# Fitting a helical minibinder to the glycine cleavage system H protein

How do you cover a greasy patch when charged groups sit all around it? That is the problem at this site on the glycine cleavage system H protein from Betaproteobacteria, where valines and a phenylalanine lie among mostly acidic side chains that are costly to pull away from water.

The target sequence: MSTPNTLIYTPEHLWIKPIGENIYEIGITDYAQNLLGDIVFVELPVLQSQISKNIAFGVVESVKTASDLIGPLNGEVIEINPNIQKSPELINDKPYENWICKISSQDDMENKELFLDASRYDELTR

The starting 63-residue minibinder: HRMIRRIIAIIERIIAIIERMIEEVESSPEANSPEGRARILELMRAKGWLAYIRRKLEKELAQ

Co-folded model of the target and the binder:
């Protein structure tokens, strides 16, 4: 699966999609779901909780391992995807469609020391 | 294939029980307590593993 050019990425393998004024969808990249294998469980943050960049805010568990979800942005959780809580394996099938949470954030998304475009993310994962 | 179908049916029954247990915790006074949230997460984890096993068995039937 190709890396969408319209998304922003982190070195910790999350994608960020701007969907409104200071509102972002967050998900797990195709690269990460392939490394994880079949996902069986995701522990997501509580609605209205605060997420800090580089601080674990959740957990993804596959049949092979459990991995922390590392904060991609500083902000507030404004929505949790109920489809992912019910059927976490959807992430394996369509990782760029199956967002895990939505965050309200004032972070500067153009800071290239913190955020990767698709080309830079592909360089990191090759 | 008859044994695999029986195992799938058993797994579906266990999942239904777990879903009811989750609903009971969610509708209880403890739903928002640390204990209630931990209970729900444990039940969701168990459900996730059972759903995975069911999917593997379904693939066996399709072969």
């Amino acid at each position: 699966m190709s890396t969408p050019n319209t998304l922003i990425y982190t070195p910790e393998h999350l994608w960020i999609k701007p969907i409104g004024e200071n509102i972002y969808e967050i998900g797990i990249t195709d690269y990460a779901q392939n490394l994880l294998g079949d996902i069986v469980f995701v522990e997501l943050p509580v609605l209205q909780s605060q997420i800090s960049k580089n601080i674990a805010f959740g957990v993804v568990e596959s049949v092979k391992t459990a991995s922390d979800l590392i904060g991609p942005l500083n902000g507030e959780v404004i929505e949790i995807n109920p489809n992912i809580q019910k059927s976490p394996e959807l992430i394996n099938d369509k990782p760029y469609e199956n967002w895990i949470c939505k965050i309200s954030s004032q972070d500067d998304m153009e800071n290239k020391e913190l955020f990767l475009d698709a080309s830079r993310y592909d360089e990191l994962t090759r | 294939h008859r044994m695999i179908r029986r195992i799938i049916a058993i797994i579906e029954r266990i999942i239904a029980i777990i879903e009811r247990m989750i609903e009971e915790v969610e509708s209880s006074p403890e739903a928002n307590s640390p204990e209630g949230r931990a209970r729900i997460l444990e039940l969701m984890r168990a459900k996730g593993w059972l759903a995975y096993i069911r999917r593997k068995l379904e693939k066996e039937l399709a072969q």

Each mutant edits the best binder so far, called the template, which meets the target through its second helix. All structures and binding changes here come from a computer prediction, and none is measured.

## 1. Trp49 to Thr

The binder's Trp49 rests on the target's Val40 and Val63 and hydrogen-bonds to its Glu61. Is binding up, down or flat after Trp49 to Thr?

Far down, in the prediction, with no reliable placement for the binder. The starting design seems to depend on the large ring, and it remains the template.

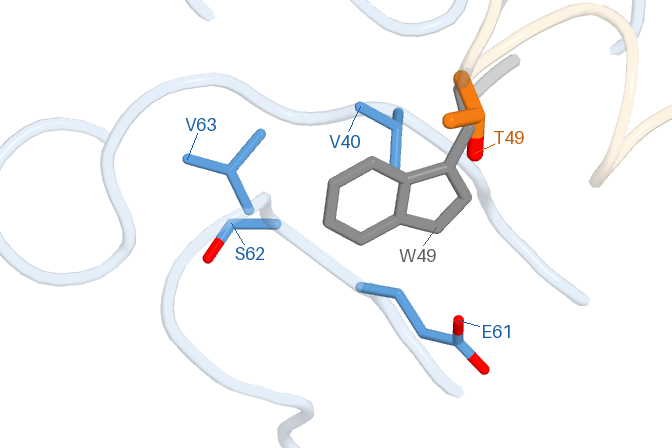
Trp49 to Thr, with the old side chain gray, the new one orange, and target residues Val40, Glu61, Ser62 and Val63 blue. Throughout, dashed lines are the polar contacts of just the one model drawn; the text goes by what most predictions agree on, which may be fewer bonds.

## 2. Met44 to Phe

The binder's Met44 lies against the target's Phe41. How does Met44 to Phe compare with the template?

It comes out ahead in predicted affinity and is carried forward. The ring keeps the old contact and also reaches the target's Gln85 and Lys86, so the gain probably comes from covering more surface.

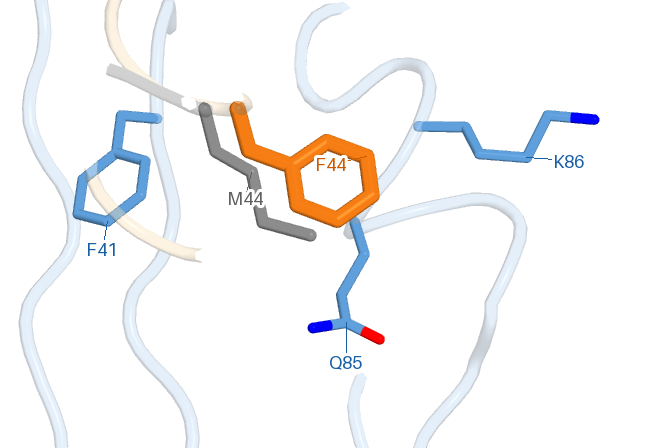
Met44 to Phe, beside target Phe41, Gln85 and Lys86.

## 3. Ile7 to Thr

Ile7, in the binder's first helix, has no lasting contact with the target. What happens with Ile7 to Thr?

Predicted binding is roughly unchanged, probably because threonine does not engage the target either. The template keeps Ile7.

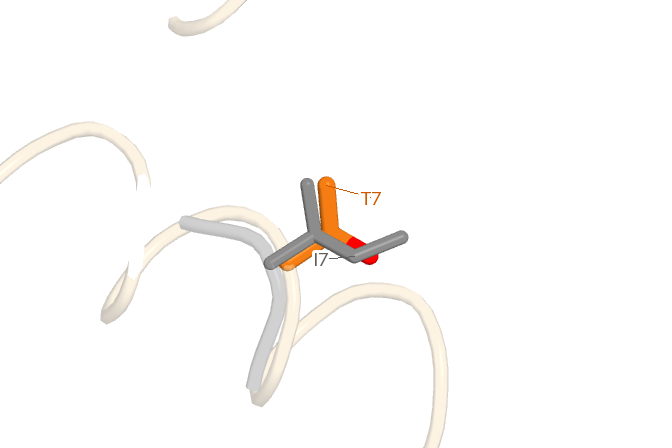
Ile7 to Thr, with no target residue close enough to draw.

## 4. Leu41 to Asp

The binder's Leu41 touches the target's Phe41 and Glu43. Does Leu41 to Asp make it less sticky?

No, it is predicted to be stickier, and Asp41 joins the template. Aspartate still touches the target's Phe41 but puts a negative charge near its Glu43, which should be unfavorable. The contacts do not explain this gain.

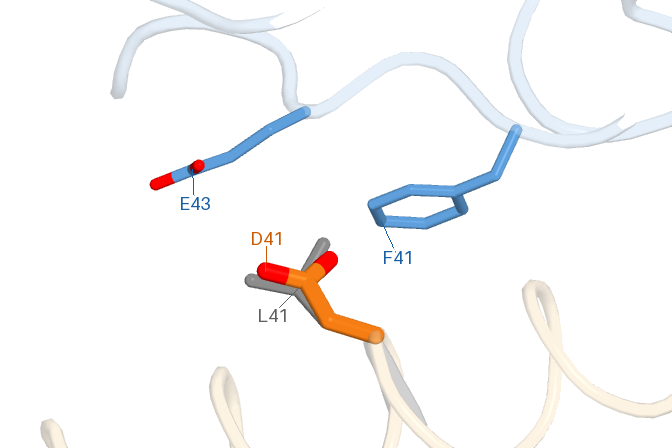
Leu41 to Asp, beside target Phe41 and Glu43.

## 5. Arg37 to Glu and Trp49 to Tyr

The binder's Arg37 leans on target Val46, while its Trp49 covers target Val40 and Val63. Which way does binding move with Arg37 to Glu plus Trp49 to Tyr?

Down, by the model's estimate, so neither edit stays. Tyr49 retains both valines and hydrogen-bonds to target Glu61, but Glu37 loses its hold and the binder's Tyr52 slips off target Val40. Lost packing may be the cost, though either edit could be responsible.

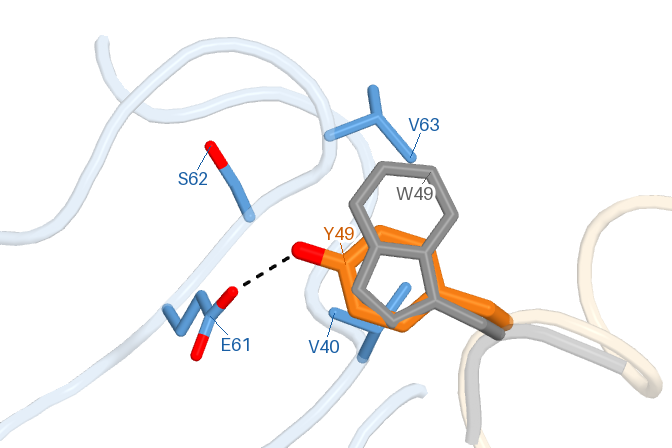
Trp49 to Tyr, beside target Val40, Glu61, Ser62 and Val63.

## 6. Phe44 to Tyr and Arg45 to Tyr

The binder's Phe44 spans target Phe41, Gln85 and Lys86. Its Arg45 touches target Phe41 and forms a salt bridge with target Glu61. How does Phe44 to Tyr with Arg45 to Tyr measure up?

Its predicted affinity falls short, and the template stands. Both tyrosines keep the old partners, but a hydrogen bond replaces the salt bridge. Losing the charge pair is a plausible cause, although this mutant alone cannot separate the edits.

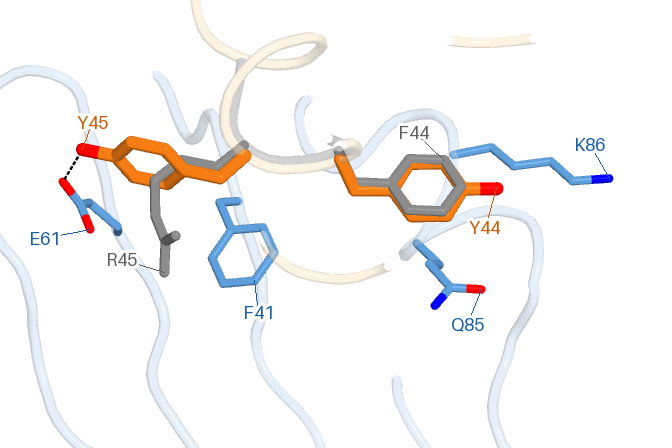
Phe44 to Tyr and Arg45 to Tyr, beside target Phe41, Glu61, Gln85 and Lys86.

## 7. Phe44 to Gln and Arg45 to Ile

The same two binder residues share target Phe41, with Arg45 also pairing with target Glu61. What if we choose Phe44 to Gln and Arg45 to Ile?

Computed binding gets much weaker, and the model finds no convincing complex. Removing a ring and a positive charge together may leave too little to anchor the helix. Both edits are dropped.

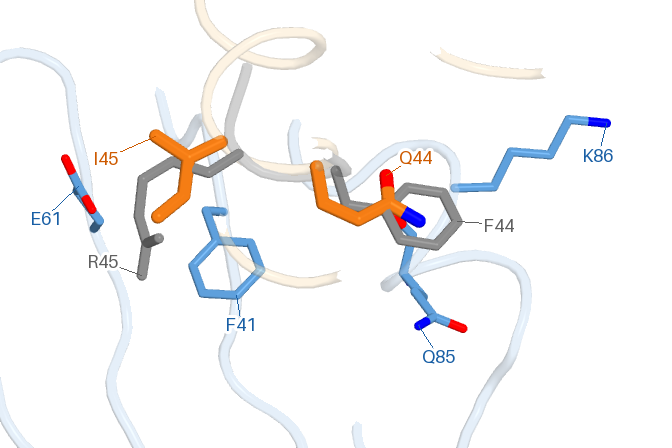
Phe44 to Gln and Arg45 to Ile, with target Phe41, Glu61, Gln85 and Lys86.

## 8. Gly48 to Tyr and Tyr52 to Leu

The binder's Gly48 only grazes target Val40, while its Tyr52 lies across target Asp38, Val40 and Val63. Do Gly48 to Tyr and Tyr52 to Leu loosen the grip?

Yes, the predicted loss is large, so the template is unchanged. The binder's position becomes uncertain, perhaps through crowding at 48, the missing ring at 52, or both.

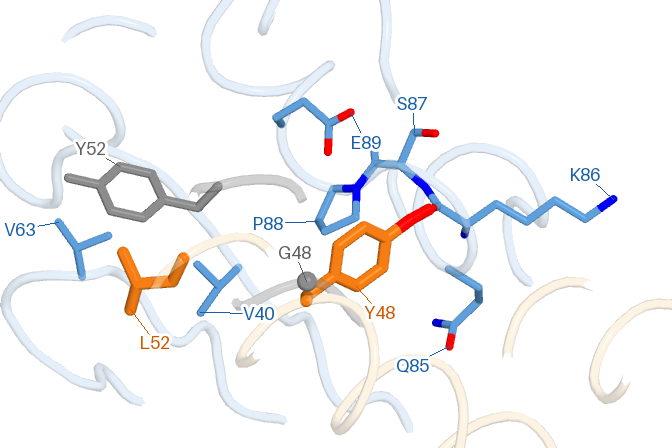
Gly48 to Tyr and Tyr52 to Leu, with target Val40, Val63 and Gln85 through Glu89.

## 9. Gly48 to Ser

With no side chain, the binder's Gly48 just brushes target Val40. Does binding rise, fall or hold after Gly48 to Ser alone?

It falls sharply in the model, and glycine stays. Serine presses on target Val40 and hydrogen-bonds to its backbone, and binder Lys56 gains a salt bridge to target Asp38. However, binder Phe44 and Arg45 lose their packing against target Phe41 and Glu61, respectively. Even a small side chain seems to shift how the helix sits.

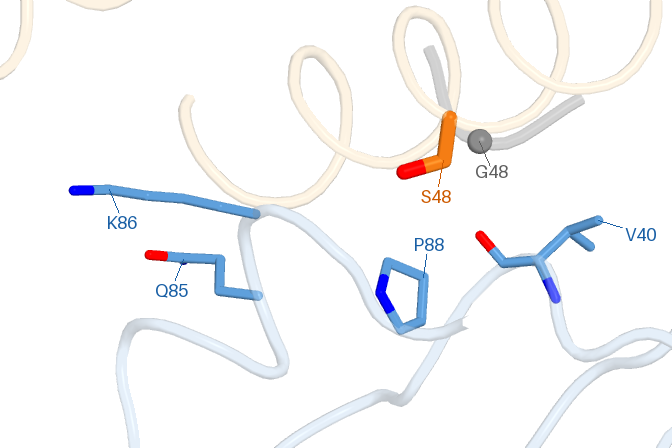
Gly48 to Ser, beside target Val40, Gln85, Lys86 and Pro88.

## 10. Arg6 to Glu and Asp41 to Asn

Arg6, in the binder's first helix, has no regular target partner. Binder Asp41 touches target Phe41, close to target Glu43. How does Arg6 to Glu with Asp41 to Asn compare?

It outperforms the template in predicted affinity, and both edits are kept. Asn41 preserves the packing without the like-charge pairing, while Glu6 stays out of the interface. Relief of repulsion is a likely reason, but neither edit is tested alone.

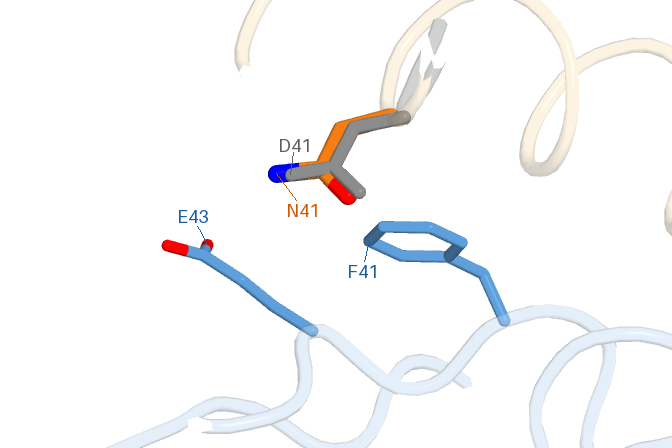
Asp41 to Asn, beside target Phe41 and Glu43.

## 11. Asn41 to Glu

The binder's Asn41 now sits against target Phe41. What does Asn41 to Glu do?

Predicted binding weakens, so asparagine remains. Glutamate keeps that contact but returns a negative charge to the vicinity of target Glu43, and binder Arg37, Arg45 and Tyr52 each lose some packing. Since aspartate beats leucine here, charge is probably only part of the story, and the longer side chain may also fit poorly.

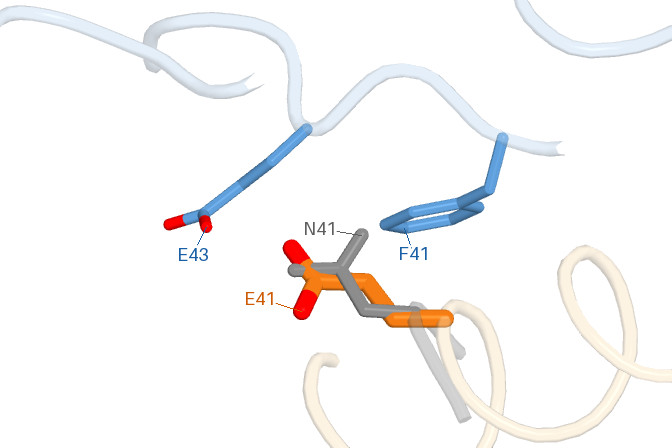
Asn41 to Glu, beside target Phe41 and Glu43.

## 12. Phe44 to Tyr

The binder's Phe44 contacts target Phe41, Gln85 and Lys86. Does Phe44 to Tyr alone make it less sticky?

No, it is modelled as about equally sticky, and the template keeps Phe44. Tyrosine reaches the same partners, so its hydroxyl appears tolerated. This points to Arg45 to Tyr as the likelier problem in mutant 6.

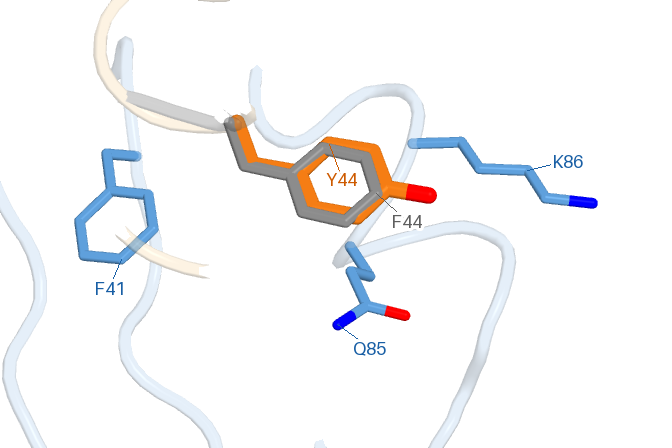
Phe44 to Tyr, beside target Phe41, Gln85 and Lys86.

## 13. Phe44 to Asp

That same binder ring stretches from target Phe41 to target Gln85 and Lys86. Up, down or flat after Phe44 to Asp?

Predicted binding is far down, and the edit is discarded. Aspartate touches only the target's Phe41, suggesting that a short, charged group cannot replace the ring's broad surface.

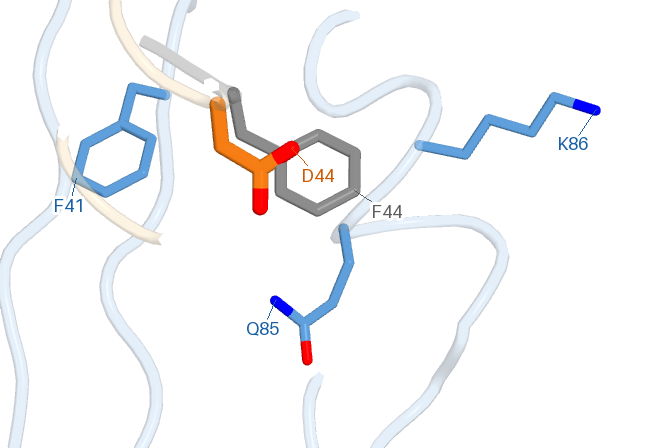
Phe44 to Asp, with target Phe41, Gln85 and Lys86.

## 14. Lys47 to Leu and Gly48 to Phe

The binder's Lys47 and Gly48 make glancing contact with target Lys86 and Val40, respectively. How does Lys47 to Leu with Gly48 to Phe fare against the template?

It falls far short in computed affinity, with no dependable bound arrangement, and neither edit survives. Bulk at 48 is the natural suspect, given the serine result, but losing the lysine may contribute.

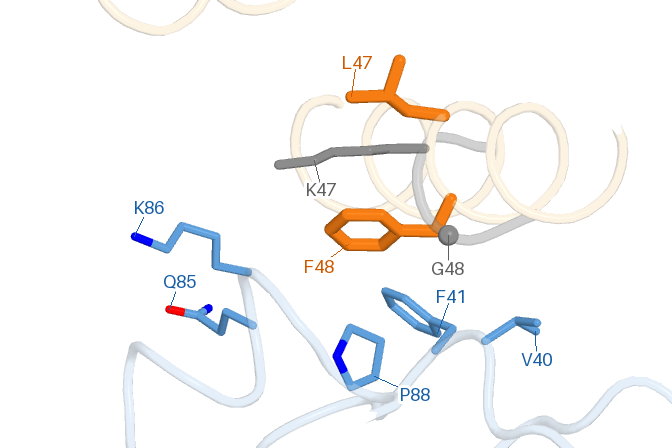
Lys47 to Leu and Gly48 to Phe, with target Val40, Phe41, Gln85, Lys86 and Pro88.

## 15. Arg45 to Asn

The binder's Arg45 lies along target Phe41 and pairs its charge with target Glu61. What happens if we go with Arg45 to Asn?

Binding is predicted to be much weaker, so arginine stays. Asparagine still touches the phenylalanine and hydrogen-bonds to the glutamate, but a short, neutral amide apparently cannot match arginine's reach and charge.

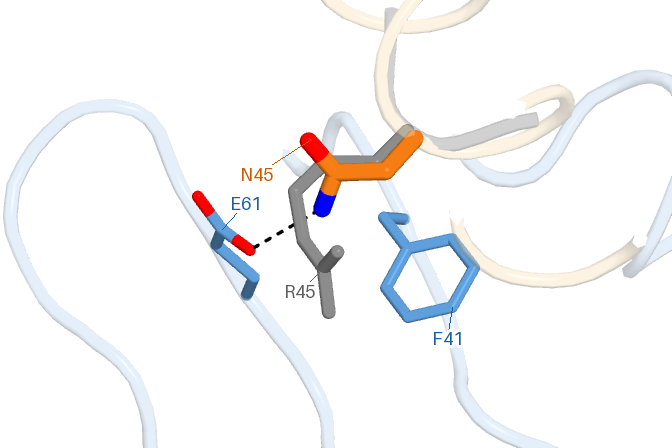
Arg45 to Asn, beside target Phe41 and Glu61.

## 16. Trp49 to Thr

In the current template, Trp49 covers target Val40 and Val63 and hydrogen-bonds to target Glu61. Does Trp49 to Thr make this version less sticky?

No, predicted binding is about the same, and Trp49 is retained. Threonine only skims the target's Val40, yet the collapse of mutant 1 does not recur. The edits adopted since may let the rest of the interface hold without the ring.

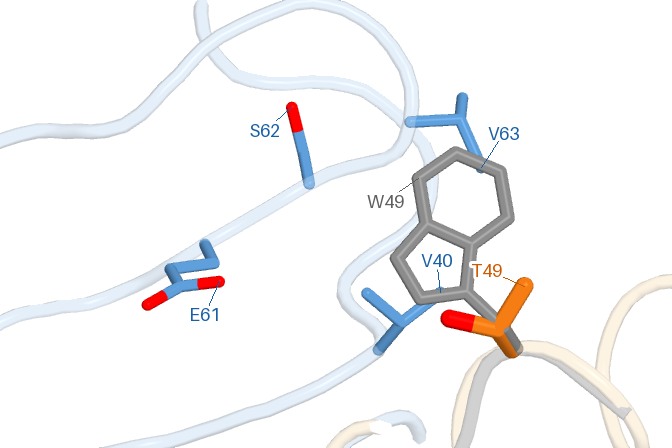
Trp49 to Thr, with target Val40, Glu61, Ser62 and Val63.

## 17. Arg45 to Asn and Trp49 to Tyr

The binder's Arg45 and Trp49 both engage target Glu61, by salt bridge and hydrogen bond. Where does binding go after Arg45 to Asn with Trp49 to Tyr?

Far down, the model predicts, and the template holds. Asn45 touches target Phe41 and hydrogen-bonds to target Glu61, while Tyr49 keeps only the valine contacts. Judging by mutant 15, losing arginine could account for the drop.

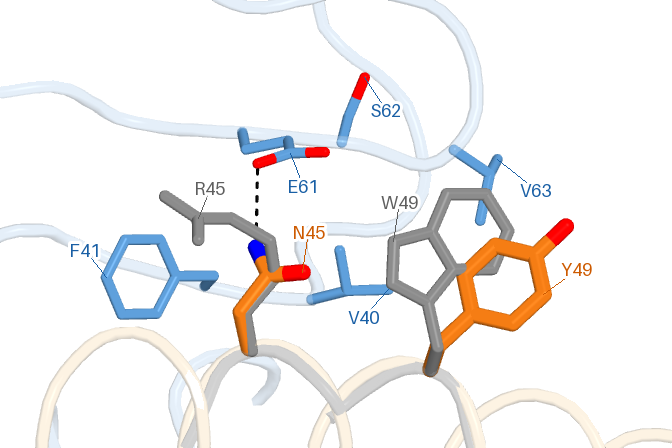
Arg45 to Asn and Trp49 to Tyr, with target Val40, Phe41, Glu61, Ser62 and Val63.

## What this target wants

The best design is mutant 10, which differs from the start by Arg6 to Glu, Leu41 to Asn and Met44 to Phe. Its predicted binding is far better than the starting design's, and its interface is modelled with confidence.

Its sequence: HRMIREIIAIIERIIAIIERMIEEVESSPEANSPEGRARINELFRAKGWLAYIRRKLEKELAQ

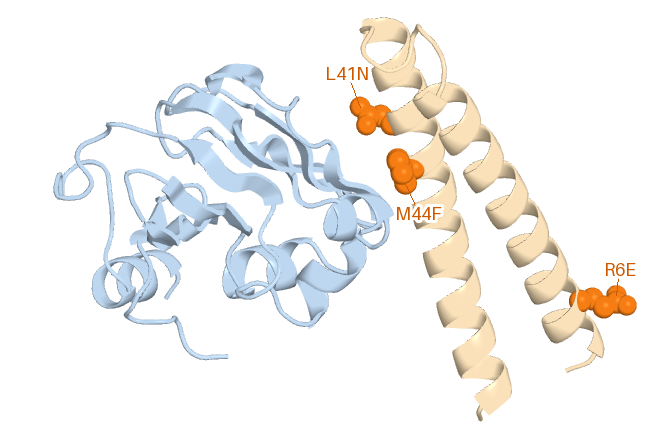
The final complex, with the target pale blue, the binder pale orange and side chains that differ from the start as orange spheres.

The predictions favor an aromatic ring at binder position 44, either Phe or Tyr, spanning target Phe41, Gln85 and Lys86. They favor arginine at 45 to pair with target Glu61, and glycine at 48, where the helix passes target Val40. At binder position 41, neutral asparagine features in the best design.

Around this core, binder Trp49 and Tyr52 cover target Val40 and Val63, though the tryptophan matters less in the improved template. Binder Arg37 rests on target Val46, and binder Arg55 forms a salt bridge with target Glu89. Positions 37, 52 and 55 are never tested alone.

On the binder, the predictions argue against adding a side chain at 48, a neutral replacement at 45, aspartate at 44 and glutamate at 41. They also suggest that a new hydrogen bond is a poor trade if it disturbs the central packing.